The starting design is a 65-residue minibinder modelled against a GntR family transcriptional regulator from Micrococcaceae. All structures and binding effects here are computed, not measured, and may be mistaken.

Target sequence: MVPPAITTVPSSMTAPPGWPVTRRPRLANGAPVSVDESWLPPHLLPDLLSSDLTGSLYRALGAAGHPVEQAEQTVEAAAASVETAALLGIAPGAPVLLFKRRSFTGTEEPGTPIEYAISTYRSDRYQVSMRLALG

Starting binder: GEGKDVHIKAKPSSEEEMEETARKVAEAVKKNGKATVNIRRDPGMSPDVLFNLNLLILEALQKLQ

Predicted structure:
Amino acid sequence: MVPPAITTVPSSMTAPPGWPVTRRPRLANGAPVSVDESWLPPHLLPDLLSSDLTGSLYRALGAAGHPVEQAEQTVEAAAASVETAALLGIAPGAPVLLFKRRSFTGTEEPGTPIEYAISTYRSDRYQVSMRLALG
Amino acid sequence: GEGKDVHIKAKPSSEEEMEETARKVAEAVKKNGKATVNIRRDPGMSPDVLFNLNLLILEALQKLQ
């Protein structure tokens, strides 16, 4: 199937209507804690589109036979963009943490790339849950 | 940040090691404005180890304030 070229390629496994480049909030206890932008290899999209991505992208990848086993992630403080702030329900310019990562399946070095991602986490005065057990 | 990018290698295999890794990353971010962590997933840990670690890093940064 070939949906409009924009809506199924970049990162959305739920293909939200009207998103040329897909960003999605990730929830913890029903509240948005991050906005995730994921770039995935095109050959994985059919398997990922058939899974429930409201939960865990990484569990879906593992179930499809491509577990994330290694990652390199940079963490830094930043100010929320207007778009990110709206998705998180915070003010534009509010403090966030940017988590930029390259993820790999396989235990070899180098591993096989499976995801590039930018996750933006709110870091203002709201408390997030100390631990989420999703497995 | 301040021009230093601290690199931390981790393969956490327990909740205690996750918390230790998160504290190290949080301290590096607070001190240097950013940090890079290279993570290998222990097969006994949740597939969501990266998400869980990120939440622990956020918590640790709040505690350093």

The binder's second strand pairs with the target's strand from Glu69 to Val75 through backbone hydrogen bonds. Its second helix lies across target Tyr58, Leu97, Phe99 and Tyr121, and the loop before that helix reaches target Ser56 and Arg59. Mutations always name binder residues, and each mutant is built on and compared with the working design, the best so far.

Mutant 1 is Lys34Ala + Thr36Ser. On the binder's strand, Lys34 rests against target Glu76, while Thr36 touches Glu72 and hydrogen-bonds to Thr74. Is the pair predicted to be deleterious to binding?

Result: Yes, deleterious. Both smaller side chains only graze the target, and the bond to Thr74 disappears. Trimming them probably leaves the paired strands less well supported.

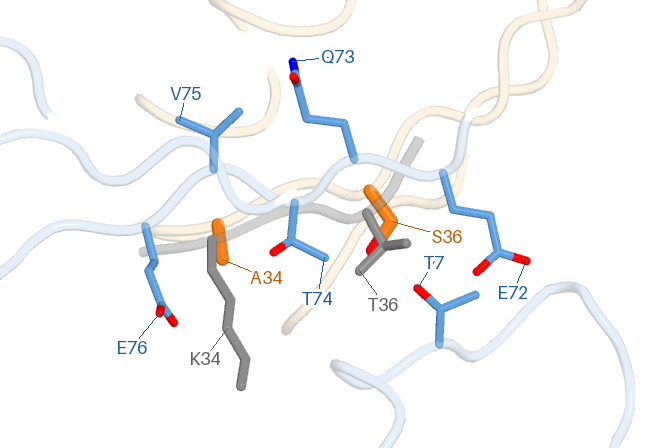
Lys34Ala and Thr36Ser near target Glu72, Thr74 and Glu76, with old side chains gray, new ones orange and target residues blue. In every panel, a dashed line is a polar contact in that particular model; the text goes by what most predictions agree on, which may be fewer bonds.

Mutant 2 is Glu15Asp + Leu56Ile. Glu15, in the first helix, skims target Arg131, and Leu56, in the second, leans on it. True or false: this mutant is expected to bind less well than the working design.

Result: False; predicted binding is about the same, and the pair is not kept. Both new residues lie near target Leu134, so these conservative changes may simply trade one peripheral contact for another.

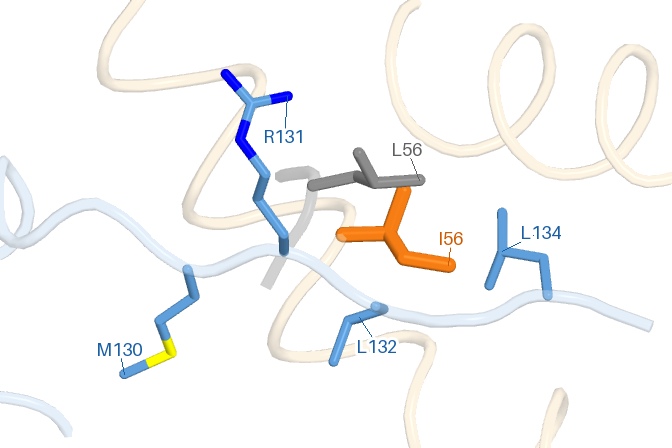
Leu56Ile beside target Arg131 and Leu134.

Mutant 3 is Asn54Asp. In the second helix, Asn54 hydrogen-bonds to target Gln73 and touches Phe99 and Tyr121. Claim: the mutant is a better predicted binder. Agree or disagree?

Result: Agree, and it becomes the working design. Asp54 stays against target Phe99 and hydrogen-bonds to Tyr121. Aspartate adds negative charge at almost the same size, which plausibly suits the nearby target Arg101.

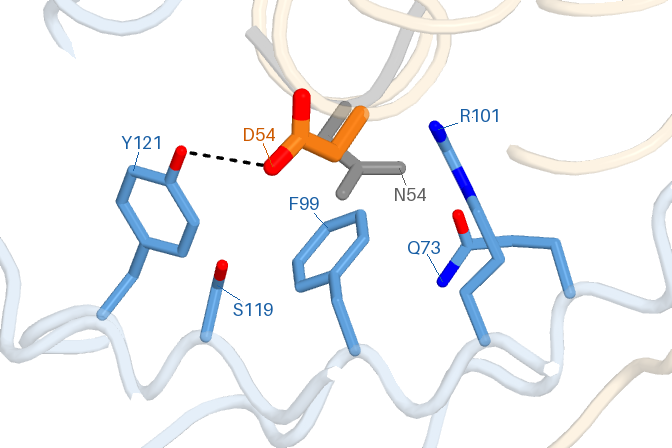
Asn54Asp among target Gln73, Phe99, Arg101 and Tyr121.

Mutant 4 is Arg41Gln + Asn52Asp + Gln62Arg. Loop residue Arg41 hydrogen-bonds to the backbone of target Val68 and pairs with Glu69. In the second helix, Asn52 has no lasting contact and Gln62 touches target Gln127. Is predicted binding gained or reduced?

Result: Reduced. Gln41 keeps the pairing but loses the Val68 bond, and Arg62 meets target Tyr126. Binder Asp54 exchanges its Tyr121 bond for links to target Gln73 and Arg101. These mixed changes point to no single cause.

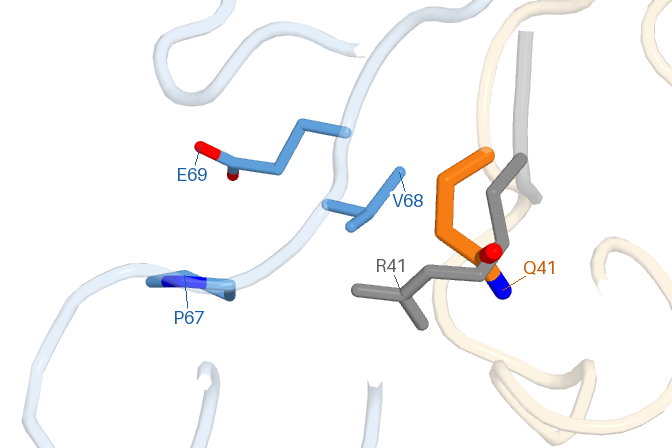
Arg41Gln beside target Val68 and Glu69.

Mutant 5 is Ala35Ile + Asp48Ile. Ala35 pairs with target Val75 through its backbone. Loop residue Asp48 hydrogen-bonds to target Ser56 and forms a salt bridge with Arg59. Are these mutations deleterious in the model?

Result: Yes, severely. Ile35 preserves the pairing, but Ile48 makes neither polar link. Losing the charge opposite target Arg59 is a likely cost, though the added bulk at binder position 35 may contribute.

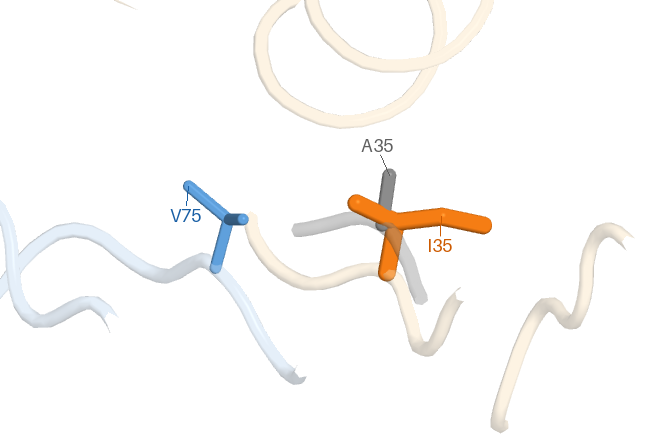
Ala35Ile opposite target Val75.

Mutant 6 is Arg40Tyr + Arg41Tyr + Leu50Tyr. Strand residue Arg40 hydrogen-bonds to target Gln70 and the Thr107 backbone and forms a salt bridge with Glu109. Arg41 contacts target Val68 and Glu69, and helix residue Leu50 meets Tyr58 and Arg101. True or false: the mutant should bind less well than the working design.

Result: True; predicted binding is far weaker. Tyr40 hydrogen-bonds to target Glu109 but loses the salt bridge and the other bonds. Tyr41 keeps the backbone pairing, and Tyr50 bonds to target Val68. Neutral rings probably serve this acidic patch less well than arginines.

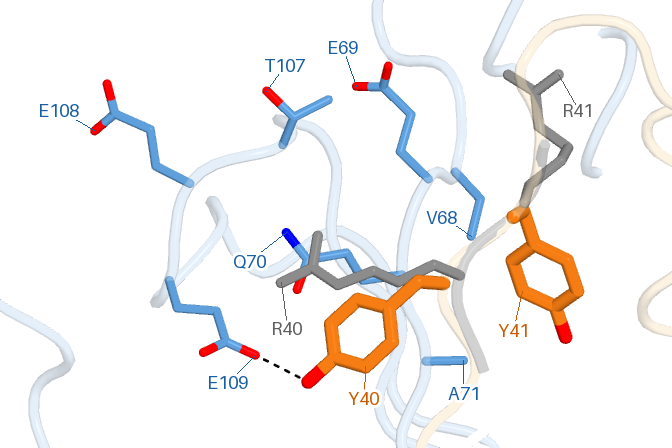
Arg40Tyr and Arg41Tyr near target Glu69, Gln70 and Glu109.

Mutant 7 is Lys34His + Asp54Leu. Lys34 lies along target Thr74 and Glu76, while Asp54 touches Phe99 and hydrogen-bonds to Tyr121. Claim: this is a better predicted binder. Agree or disagree?

Result: Disagree; it fares far worse, with no reliable bound arrangement from which to read contacts. Leucine cannot replace aspartate's polar interactions, a plausible cause, but the histidine's share is unknown.

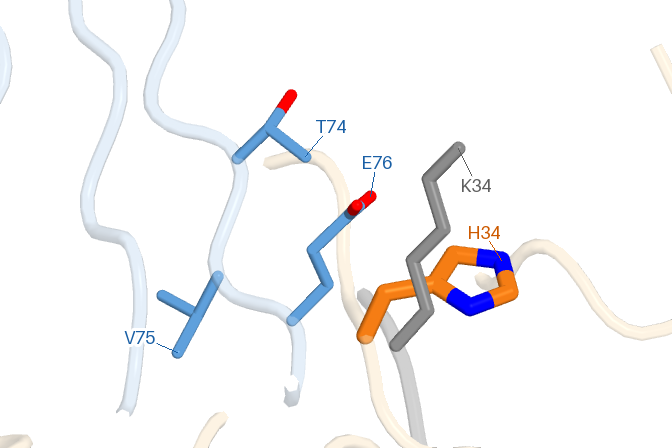
Lys34His near target Thr74 and Glu76, with the mutant overlaid on the earlier design's pose.

Mutant 8 is Lys34Arg + Asn38Ile + Arg40Lys, all on the strand. Lys34 touches target Thr74 and Glu76, Asn38 touches Glu72, and Arg40 links Gln70, Thr107 and Glu109. Is binding expected to be gained or reduced?

Result: Reduced. Arg34 still meets target Glu76, but Ile38 and Lys40 hardly reach the target. Lysine keeps the charge yet loses arginine's network, suggesting that the broad, hydrogen-bonding guanidinium group matters here.

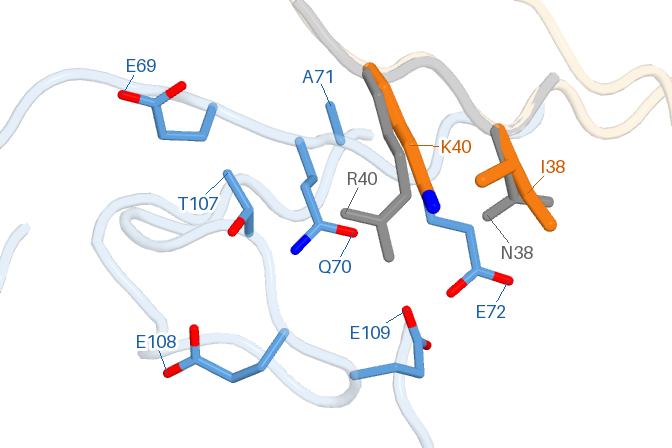
Asn38Ile and Arg40Lys near target Gln70, Glu72 and Glu109.

Mutant 9 is Arg41Leu. Arg41 hydrogen-bonds to the backbone of target Val68 and pairs with Glu69. Is this mutation predicted to be deleterious?

Result: No, it is about neutral, and it is not kept. Leu41 retains the backbone pairing and nestles against both target residues, perhaps offsetting the lost bond. This arginine appears dispensable, so its removal alone is unlikely to explain mutants 4 and 6.

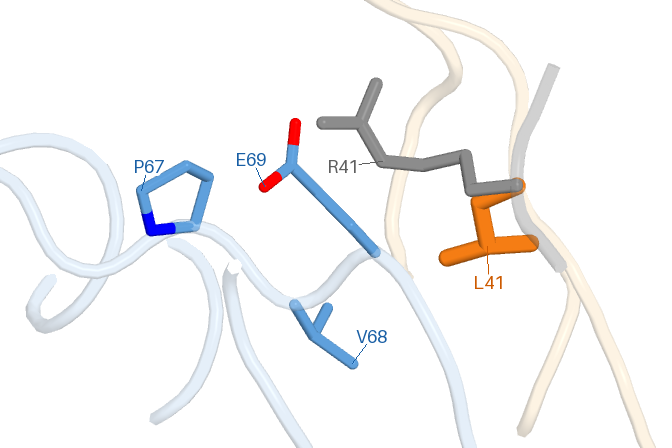
Arg41Leu beside target Val68 and Glu69.

Mutant 10 is Val49Trp + Phe51Asp, early in the second helix. Val49 has no consistent target contact, and Phe51 sits against target Leu57 and Tyr58. True or false: the mutant is expected to bind less well than the working design.

Result: False; predicted binding improves, and both mutations are carried forward. Trp49 covers target Val68 and Glu69 and hydrogen-bonds to the Val68 backbone. Asp51 bonds to target Ser56 while staying against Tyr58. They take over bonds previously made by binder Arg41 and Asp48, so the gain may come from the large ring's added packing.

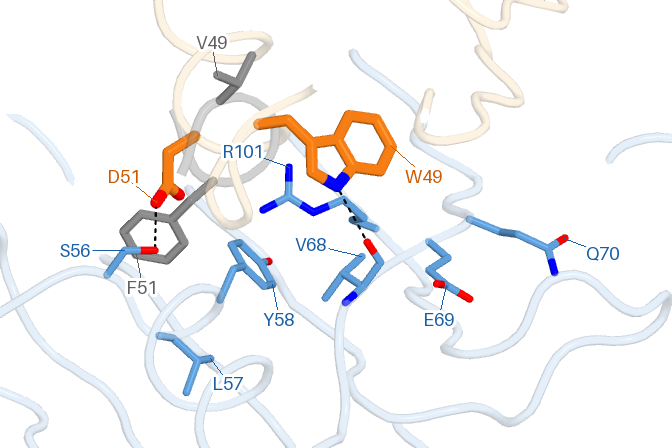
Val49Trp and Phe51Asp with target Ser56, Tyr58, Val68 and Glu69.

Mutant 11 is Lys34Glu + Ala35Met. Lys34 lies along target Thr74 and Glu76, and Ala35 pairs with Val75. Claim: the mutant binds better in the model. Agree or disagree?

Result: Disagree; it does worse. Met35 keeps the pairing, but Glu34 puts a negative charge close to target Glu76, and binder Val37 and Ile39 lose packing contacts. Repulsion is a likely contributor, and methionine's bulk may be another.

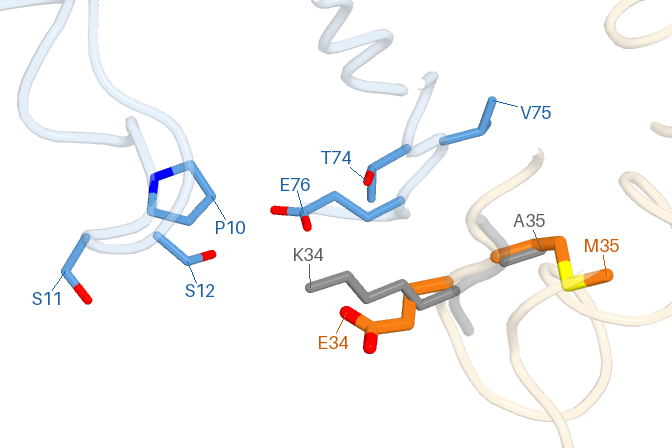
Lys34Glu and Ala35Met near target Thr74, Val75 and Glu76.

Mutant 12 is Lys4Thr + Trp49Asn. Lys4, in an early loop, has no lasting target contact, while Trp49 covers target Val68 and Glu69. Is predicted binding gained or reduced?

Result: Reduced. Neither new residue holds on to the target. Binder Arg41 regains its bond to target Val68, yet this does not compensate, which supports the idea that tryptophan supplies useful packing as well as a hydrogen bond.

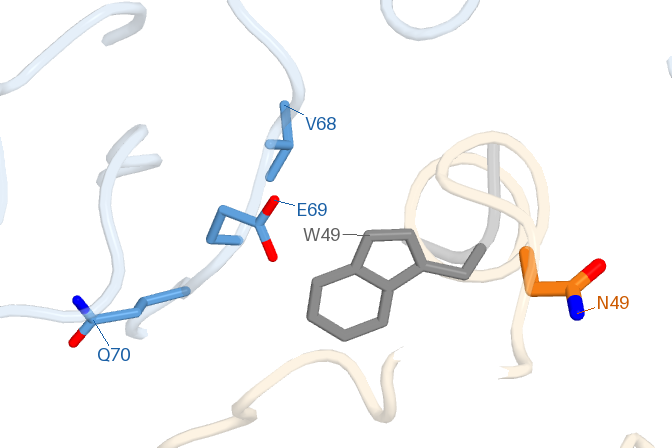
Trp49Asn near target Val68 and Glu69.

Mutant 13 is Asp5His + Pro47Asp + Asp48Glu, all in loops. Asp5 has no regular target contact, Pro47 touches target Arg59, and Asp48 forms a salt bridge with it. Is the set deleterious to predicted binding?

Result: No; it is advantageous, and all three join the working design. Glu48 keeps the salt bridge and also lies along target Arg59. Asp47 only brushes that area, and His5 makes no steady contact. Glutamate's reach or the extra negative charge near the arginine may help, but neither is tested alone.

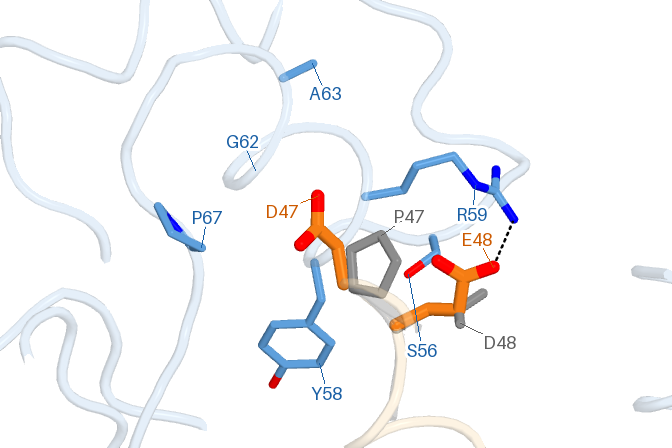
Pro47Asp and Asp48Glu near target Tyr58 and Arg59.

Mutant 14 is Ile39Asn + Arg40Glu + Ile57Leu. Strand residue Ile39 pairs with and rests on target Ala71, Arg40 links Gln70, Thr107 and Glu109, and helix residue Ile57 touches Phe99. True or false: the mutant should bind less well than the working design.

Result: True, it is predicted to bind less well. Asn39 keeps only the backbone pairing and Glu40 loses the network, although Leu57 reaches both target Val75 and Phe99. Reversing the charge opposite target Glu109 probably hurts, as may the lost hydrophobic contact.

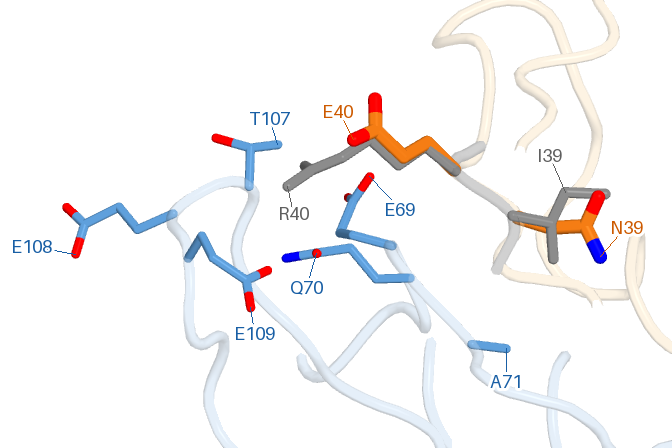
Ile39Asn and Arg40Glu near target Gln70, Ala71 and Glu109.

Mutant 15 is Asp47Pro + Asp51Leu + Leu58Ile. Asp47 skims the target around Arg59, Asp51 hydrogen-bonds to target Ser56, and helix residue Leu58 sits on Phe99 and Tyr121. Claim: this is a better predicted binder. Agree or disagree?

Result: Disagree; it does worse. Ile58 keeps the same partners and Pro47 touches target Arg59, but Leu51 loses the Ser56 bond and makes only faint contact. That bond and the two removed negative charges are plausible causes.

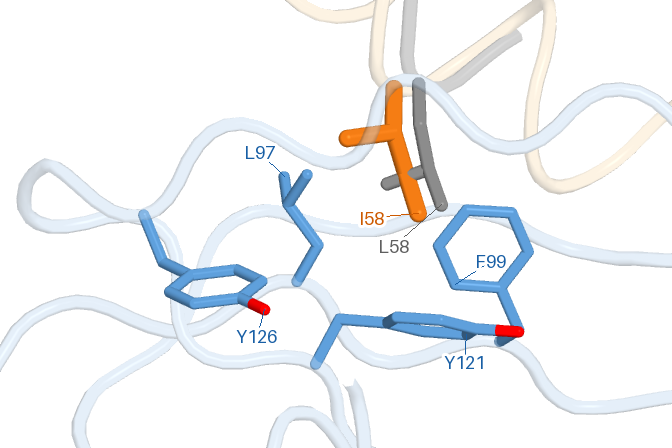
Leu58Ile against target Phe99 and Tyr121.

Mutant 16 is Asp54Tyr. In the working design, Asp54 hydrogen-bonds to target Gln73, touches Phe99 and forms a salt bridge with Arg101. Is binding expected to be gained or reduced?

Result: Greatly reduced. Tyr54 still touches target Phe99 but makes neither polar link. As the only mutation, it accounts for the drop: despite its aromatic neighbours, this site seems to favor a small acid over a bulky neutral ring.

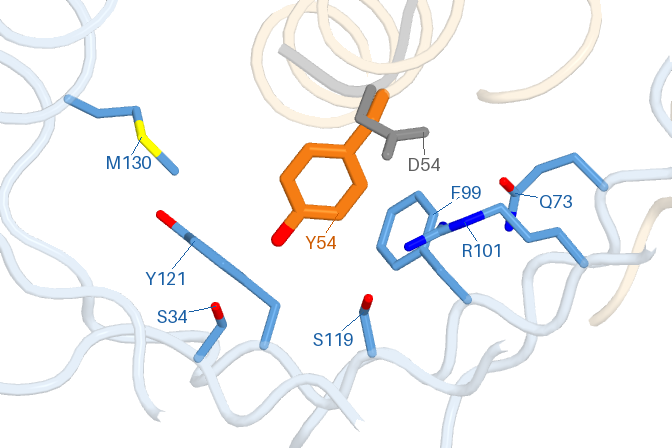
Asp54Tyr among target Gln73, Phe99, Arg101 and Tyr121.

Mutant 17 is Glu2Tyr. Glu2 lies in the binder's opening loop, without a lasting target contact. Is the mutation deleterious in the model?

Result: No, it is roughly neutral, and it is not kept. Tyr2 also stays clear of the target, which probably explains the lack of effect.

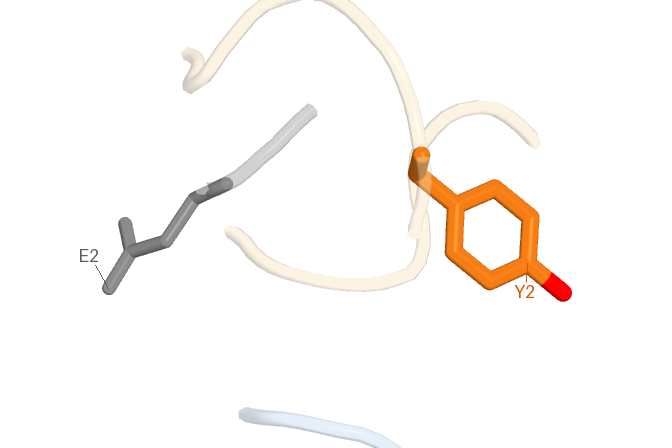
Glu2Tyr, with the old binder overlaid on the new pose and no target residue close enough to draw.

Mutant 18 is Asp47Pro + Asp51Phe + Asp54Tyr. Asp47 lies loosely near target Arg59, Asp51 bonds to Ser56, and Asp54 links Gln73 and Arg101. True or false: the mutant is expected to bind less well than the working design.

Result: True, by a wide predicted margin. Pro47 grazes target Tyr58, Phe51 rests on it, and Tyr54 meets Phe99 and Ser119, but the aspartates' polar links are gone. Asp54Tyr alone causes a large drop, so the other mutations need not be responsible.

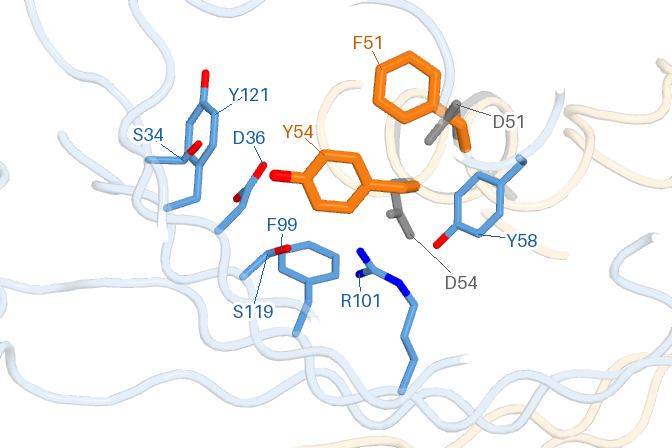
Asp51Phe and Asp54Tyr near target Tyr58, Phe99 and Arg101.

Mutant 19 is Asp51Met + Asp54Tyr. Asp51 contacts target Ser56 and Tyr58, and Asp54 contacts Gln73, Phe99 and Arg101. Claim: the mutant is a better predicted binder. Agree or disagree?

Result: Disagree; it fares far worse, and the model finds no dependable placement on the target. Asp54Tyr is again a likely cause, and removing the neighbouring acid may compound it.

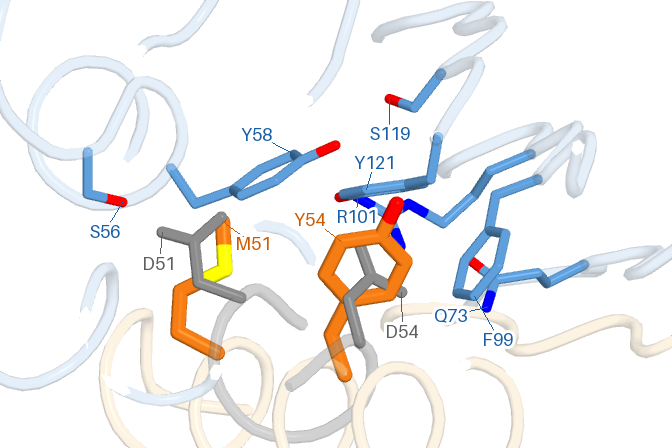
Asp51Met and Asp54Tyr near target Ser56, Tyr58 and Arg101, with the mutant overlaid on the earlier design's pose.

The best design overall is mutant 13, which carries Asp5His + Pro47Asp + Asp48Glu + Val49Trp + Phe51Asp + Asn54Asp. It is predicted to bind far better than the starting design, with a confidently modelled interface.

Final binder: GEGKHVHIKAKPSSEEEMEETARKVAEAVKKNGKATVNIRRDPGMSDEWLDNLDLLILEALQKLQ

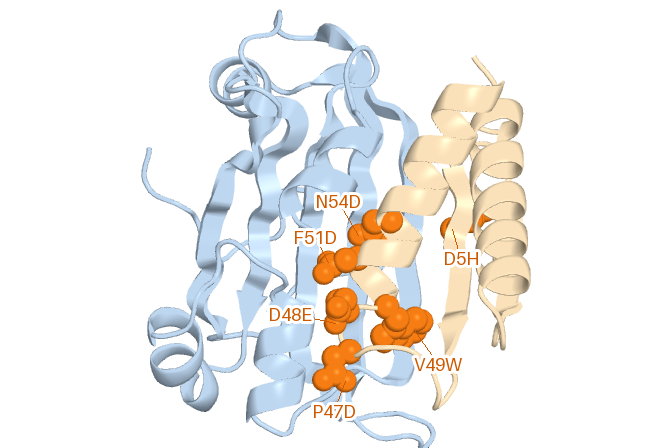
The final complex, with the target pale blue, the binder pale orange and side chains that differ from the start as orange spheres.

The predictions favor a binder whose strand pairs with target Glu69 through Ala77. Along that strand they favor Arg40 facing target Gln70 and Glu109, Thr36 bonding to target Thr74, and Lys34 beside target Glu76. Binder position 41 contributes backbone pairing and tolerates leucine.

In the second helix and its preceding loop, the clearest preference is a small acid at binder position 54, by target Gln73 and Arg101. Evidence from combined mutations also supports Glu48 opposite target Arg59, Asp51 by target Ser56, and Trp49 over target Val68 and Glu69. Binder Leu50, Ile57, Leu58 and Leu61 supply hydrophobic cover for target Tyr58, Leu97, Phe99 and Tyr121.

The predictions argue against swapping those acids for hydrophobic or aromatic side chains, above all at binder position 54. They also disfavor mutants that replace Arg40, even with lysine, shrink Trp49, enlarge Ala35, or set negative charges opposite target Glu76 and Glu109, although each of these changes is seen only in combination with others.